Student: The target is a porin family protein from Paracoccaceae: MKKALLAGAFVLAAGAAHAGDWTGGYVGAGLGYGVVDVSNNVPGGEDYMFGLHGGYRYDFGDWVVGGELEYDWSDIDVANNTVTLDNVSRLKLNLGYDFGPGMSYLIVGAAEAYTSGLGDDSGYLYGIGAAYQVTEQWIVSGEVLQHDFDDFNASGLDVEATTVNFRASFRF

The starting design is a 72-residue minibinder: EEEEEEEEEEREELNRKIFFTWVYLVILLAGILITRRRLKRTGDPEYAELLRELEEEFEEYMEIFMRLLAQR

This is the structural model for those sequences.
């Protein structure tokens, strides 16, 4: 049941604002760039994206695990402007390594793509990222993500997307 | 006591090198993936040359990253 994962996203971390180097909740916004390919020689597209995100990390000293929800807005036209990628929601799981103020991490997860013209469908995502604690409360991060949507909405078309996002987060 | 401070400073410097090498690898991977898609779309040999250059640079810095990790 997907609702159990969403409930976990609201877990309040006792002492999280100060307890560990990366432990705690965070919310933020970012700017990205998405590049979309479609199978069967259907034309893809690329454009900028804007997004909001929130998540939680727990730092075991060296290793950091985390979960994150992210929602992007875009206007990426594909298939000769007959389909537009309007939004993407992402559920991410992160595994990272704590280098002090910096953290290197791997990402896996699921995505829901919301389109005009072809409807909505789910896929999976994976990638890598880096985050840096600029202050005790502000984090910047960059991520590169690959998204795969097989047989989008029973169309017979596969959709792949690469996104690059630069983000700022406030930790609480 | 003085030896402990030098050891900690060396460990912190190593960690900074590892992290910023990783940051560069993330940037290179982003470039590789975007360039690969643009090459597929256009067939432009300029993208093929750029892709080759990015992949070579990624391999070089991945090797540097792995060596730095081995020193921890």
């Amino acid at each position: 049941m997907k609702k159990a994962l969403l409930a976990g996203a609201f877990v309040l971390a006792a002492g999280a604002a100060h307890a560990g180097d990366w432990t705690g909740g965070y919310v933020g916004a970012g700017l990205g760039y998405g590049v979309v390919d479609v199978s069967n020689n259907v034309p893809g597209g690329e454009d900028y994206m804007f997004g909001l995100h929130g998540g939680y990390r727990y730092d075991f000293g060296d290793w950091v695990v985390g979960g994150e929800l992210e929602y992007d807005w875009s206007d990426i036209d594909v298939a000769n402007n007959t389909v537009t990628l309007d939004n993407v929601s992402r559920l991410k799981l992160n595994l990272g390594y704590d280098f002090g103020p910096g953290m290197s991490y791997l990402i896996v997860g699921a995505a829901e793509a919301y389109t005009s013209g072809l409807g909505d469908d789910s896929g999976y995502l994976y990638g890598i990222g880096a985050a840096y604690q600029v202050t005790e409360q502000w984090i910047v991060s960059g991520e590169v993500l690959q998204h795969d949507f097989d047989d989008f909405n029973a169309s017979g078309l596969d959709v792949e997307a690469t996104t690059v996002n630069f983000r700022a987060s406030f930790r609480f | 006591e003085e030896e402990e401070e030098e050891e900690e400073e060396e460990r912190e410097e190593l960690n900074r090198k590892i992290f910023f090498t990783w940051v560069y690898l993330v940037i290179l991977l982003a470039g590789i993936l975007i360039t690969r898609r643009r090459l597929k779309r256009t067939g432009d040999p300029e993208y093929a040359e750029l892709l080759r250059e990015l992949e070579e640079e990624f391999e070089e810095y991945m090797e540097i990253f792995m060596r730095l990790l081995a020193q921890r």

Where does it sit?

Tutor: Its first helix lies across the target's strands. Binder N15, I18 and F19 meet target loop residue F99, while binder W22, V26, L29 and A30 cover a largely nonpolar stretch including target I128, A130 and V144. Further along, binder R37, R38 and R41 face acidic target residues D37, E46 and E160. All structures and binding effects here are computed predictions, not measurements.

Student: What does I18V/F19L/A30M do?

Tutor: It is predicted to be very damaging, with no reliable placement of the binder. In the parent sequence, I18 touches target F99, F19 spreads from there to Y132, and A30 faces target V144 and V164. Losing the ring or crowding position 30 could be responsible.

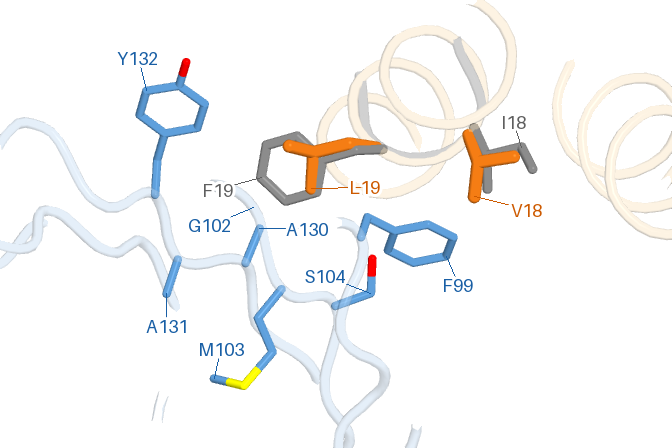
F19L and I18V on the parent pose near target F99, M103 and Y132, with old side chains gray, new ones orange and target residues blue. In every panel, a dashed line is a polar contact in that particular model; only those that persist from model to model count as bonds in the text.

Student: And F20Y/I34T/R72L?

Tutor: This too is predicted to be strongly damaging. Binder F20, I34 and R72 originally contact target Y132, V35 and Y97, respectively. Threonine is less hydrophobic than isoleucine, and leucine's side chain cannot hydrogen-bond to Y97, but without a dependable pose these remain possible causes.

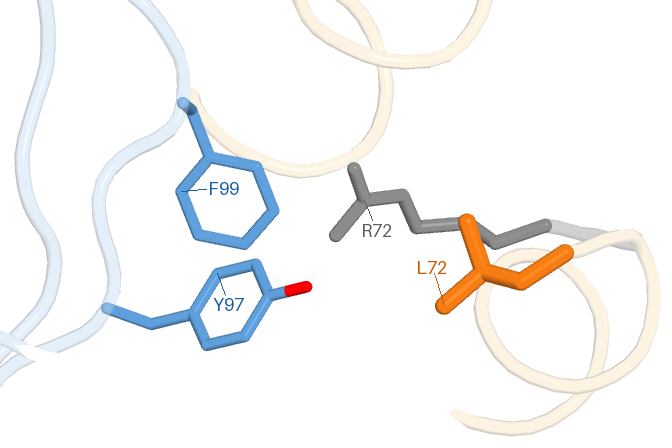
R72L on the parent pose beside target Y97 and F99.

Student: What about I18M/K40R/R41E?

Tutor: The mutant is predicted to be severely damaging and has no clear binding mode. Binder R41 normally forms a salt bridge with target E46, so glutamate there plausibly brings repulsion, though the other substitutions may contribute.

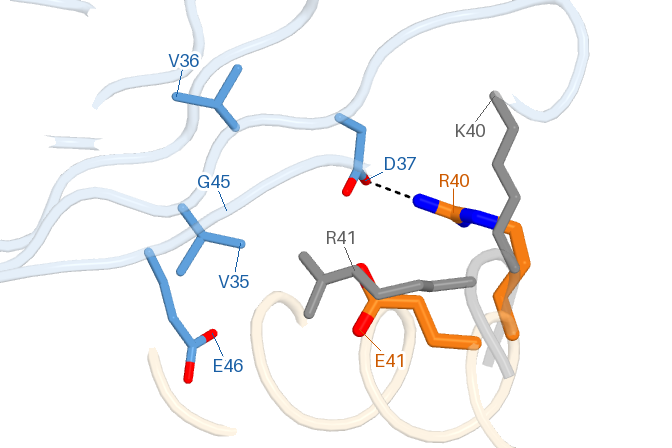
R41E and K40R near target D37 and E46.

Student: How does L33M/R37W/R72K fare?

Tutor: It is predicted to be highly damaging, leaving the new contacts uncertain. Binder R37 pairs with target D37 and E160 and hydrogen-bonds to Q146 and T162. A bulky, neutral tryptophan cannot keep the salt bridges, and methionine may disturb binder L33's packing against T162.

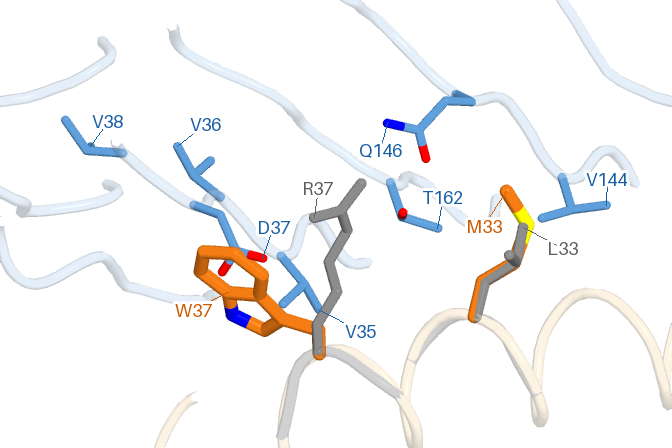
R37W and L33M on the parent pose near target D37, Q146 and T162.

Student: And A30G/R37H/R72Q?

Tutor: This is predicted to be strongly advantageous and becomes the parent sequence. Binder H37 stays against target V35 and D37, exchanging arginine's polar contacts for hydrogen bonds to D37 and E46. G30 only grazes target V144 and V164, and Q72 loses the hydrogen bond to target Y97. Smaller residues at 30 and 37 may seat the helix better, but the contacts alone do not explain the gain.

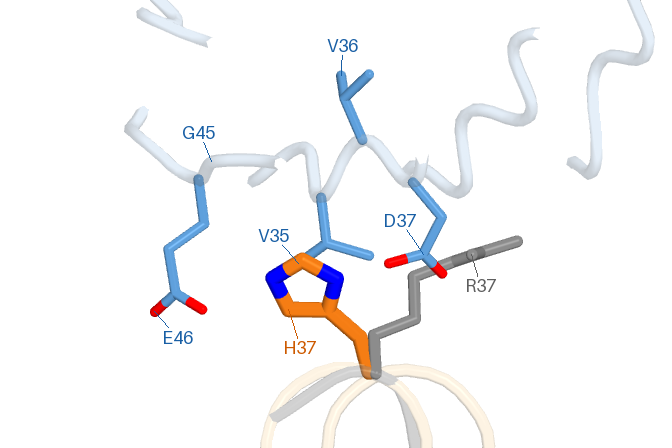
R37H near target V35, D37 and E46, with the old binder laid onto the new pose.

Student: What follows from F19V/W22F/Y24F?

Tutor: The combination is predicted to be very damaging, and no convincing complex emerges. Binder W22 rests on target S104, L106 and I128 and hydrogen-bonds to the G129 backbone. Phenylalanine lacks that donor, while valine probably covers less target surface than F19.

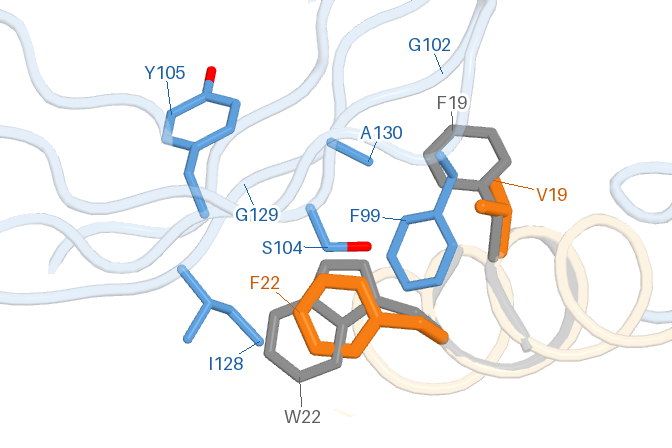
F19V and W22F on the parent pose near target F99, I128 and G129.

Student: What about F19H/I27V/K40E?

Tutor: It is predicted to be severely damaging, with the placement unresolved. Histidine puts a more polar ring into F19's nonpolar surroundings, and K40E puts negative charge near target D37. Either could hurt.

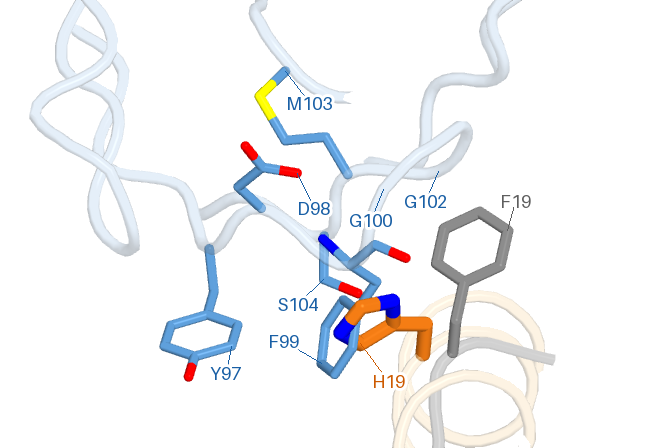
F19H on the parent pose beside target F99, G102 and M103.

Student: And W22F/V23F/K40V?

Tutor: These substitutions are predicted to be highly damaging and yield no trustworthy pose. The donor to target G129 is again removed, and a large ring may not fit where binder V23 just brushes target A130.

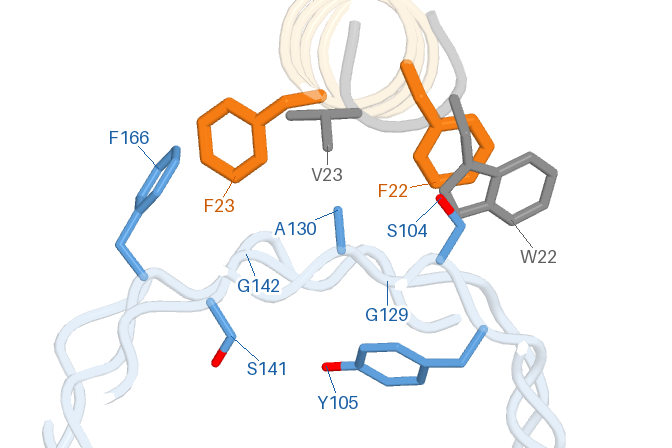
W22F and V23F near target S104, G129 and A130.

Student: What does I27T/L28V/L50Q do?

Tutor: It is predicted to be very damaging, and the binder loses its defined position. None of these binder residues consistently touches the target in the parent sequence, so the contacts offer no explanation.

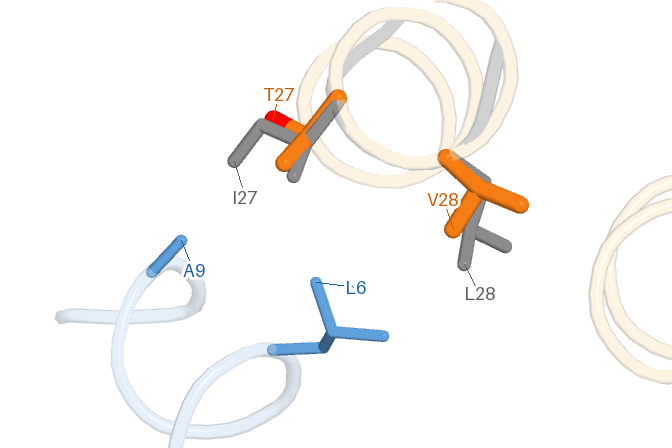
I27T and L28V on the parent pose with target L6 and A9.

Student: How about F19L/L29K/E57Y?

Tutor: This set is predicted to be strongly damaging, without a credible arrangement to inspect. Besides removing the F19 ring, it places a charge where binder L29 lies against target I128 and V144, probably a costly place for lysine.

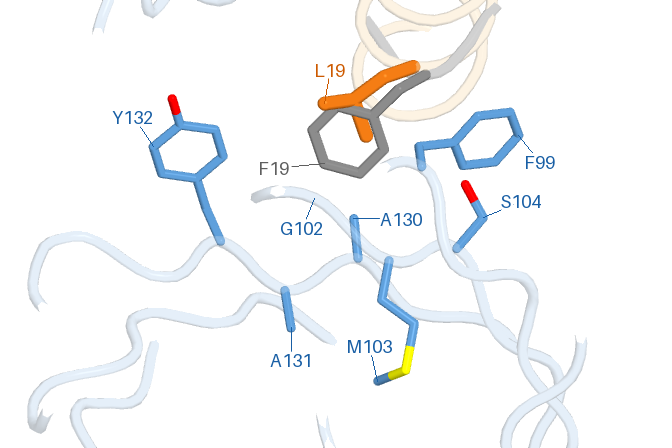
F19L on the parent pose near target F99, A130 and Y132.

Student: And F20L/R41Q/L50M?

Tutor: It is predicted to be damaging, though less severely. Binder Q41 gains hydrogen bonds to target D37 and the G44 backbone, while L20 loses F20's light contact with target Y132. Losing that ring, or a positive charge near the acidic patch, may outweigh the new bonds.

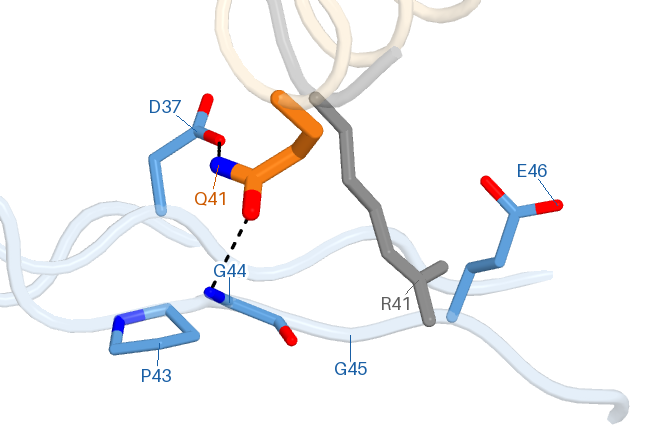
R41Q beside target D37, G44 and E46.

Student: What happens with E8P/I18A/L33Q?

Tutor: The mutant is predicted to be advantageous and is carried forward as the parent sequence. Binder A18 still meets target F99, Q33 still meets target T162, and P8 makes no lasting contact. Binder F19, F20 and W22 gain packing against target A131, Y132 and A130, respectively, while I34 loses target V35. The aromatic cluster may settle better, though no single substitution can take the credit.

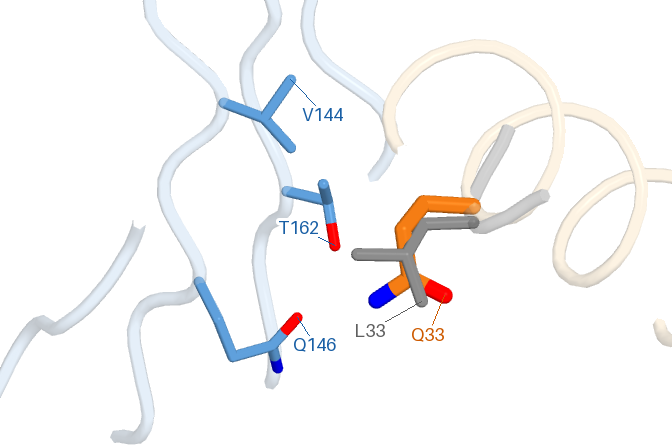
L33Q near target V144, Q146 and T162.

Student: And E2N/E12D/K17R?

Tutor: This is predicted to be tolerated, with essentially no change, so the parent sequence stays. These binder positions have no persistent target contact before or after.

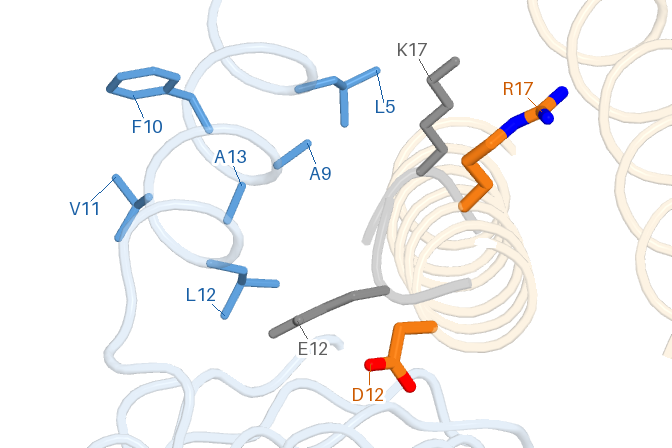
E12D and K17R with target L5, A9 and L12.

Student: What about G30A/H37R/Q72L?

Tutor: It is predicted to be strongly damaging, and the pose shifts. Binder A30 regains target V144 and V164, R37 regains salt bridges to target D37 and E160, and L72 meets target F99. However, H37's hydrogen bond to target E46 disappears, as does binder K40's salt bridge to D37. The larger side chains may displace the helix, so added contacts need not mean a better fit.

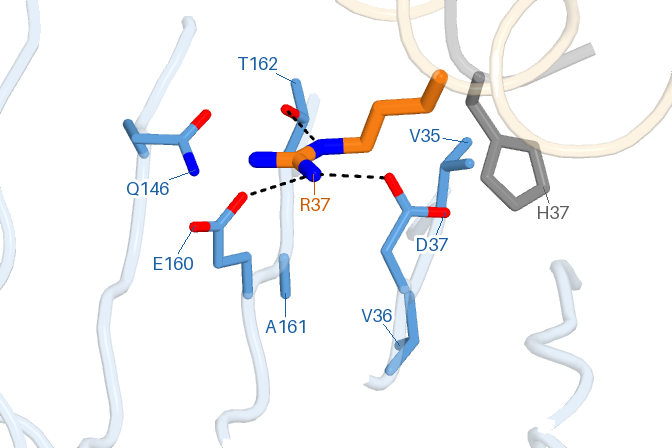
H37R among target D37, Q146, E160 and T162.

Student: How does E13D/A18L/F19T fare?

Tutor: It is predicted to be very damaging, with no dependable binding mode. Small, polar threonine is unlikely to span target F99 to Y132 as F19 does, and leucine adds bulk beside F99.

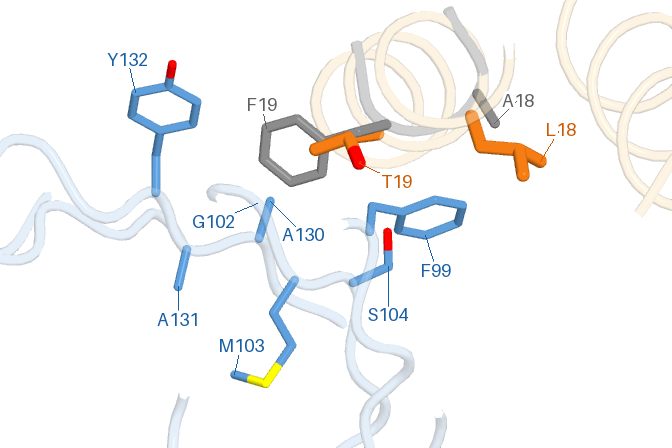
F19T and A18L on the parent pose near target F99, M103 and Y132.

Student: And F19I/Q33I/H37L?

Tutor: Together they are predicted to be highly damaging, and the complex is poorly defined. Leucine cannot make H37's hydrogen bonds to target D37 and E46, and branched isoleucine may be a poor replacement for F19's flat ring.

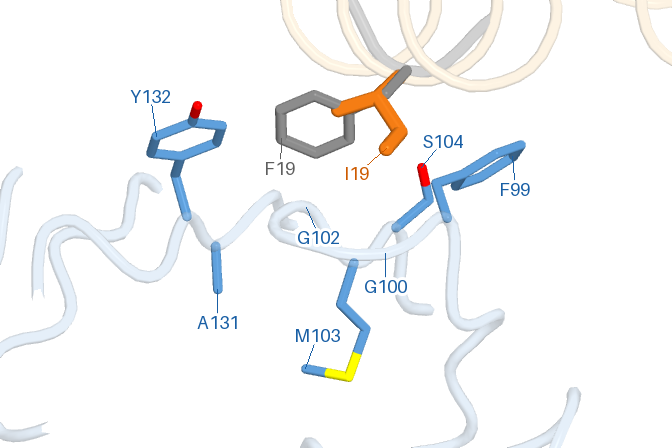
F19I on the parent pose beside target F99, M103 and Y132.

Student: What does P8E/W22F/H37R do?

Tutor: It is predicted to be severely damaging, leaving no reliable pose. It removes the donor to target G129 and replaces the histidine at the acidic patch. W22F and H37R each appear in other damaging mutants, but neither is isolated.

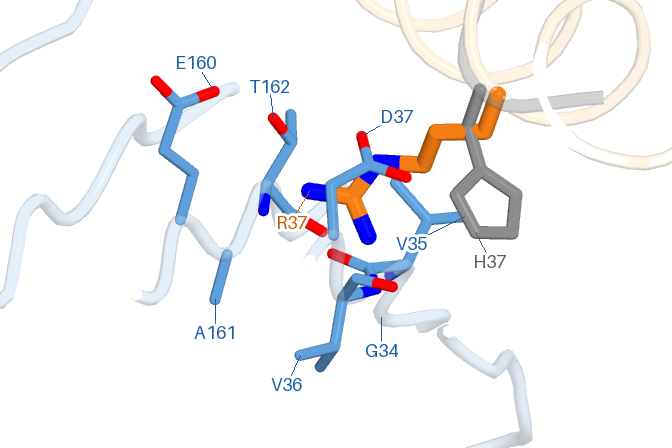
H37R on the parent pose near target V35, D37 and E160.

Student: Which design comes out best overall?

Tutor: The one combining A30G/R37H/R72Q with E8P/I18A/L33Q: EEEEEEEPEEREELNRKAFFTWVYLVILLGGIQITRHRLKRTGDPEYAELLRELEEEFEEYMEIFMRLLAQQ

Its interface is confidently modelled, and the combination is predicted to be strongly advantageous over the start.

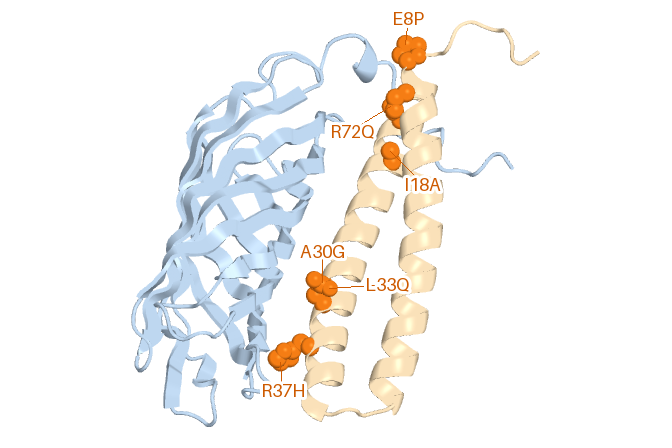
The whole final complex, with the target pale blue, the binder pale orange and side chains that differ from the start as orange spheres.

Student: So what does this target want from a binder?

Tutor: The predictions favor a helix with an aromatic cluster, a nonpolar middle and a polar end, although grouped substitutions make each preference an inference. Binder F19 supplies a flat hydrophobic ring between target F99 and Y132, supported by F20, and W22 adds packing and a donor for the target G129 backbone. Binder N15, A18, F65 and L69 also gather around F99. In the middle, binder V26 and L29 cover target I128 and V144, with glycine at 30 and room for glutamine at 33. At target D37 and E46, the predictions favor hydrogen-bonding H37 with positive R38 and K40 nearby.

They disfavor mutants that replace F19 or W22, put charge at 29, enlarge 30, put arginine or a hydrophobic residue at 37, or bring acids to 40 or 41. Even positions without steady target contacts deserve care.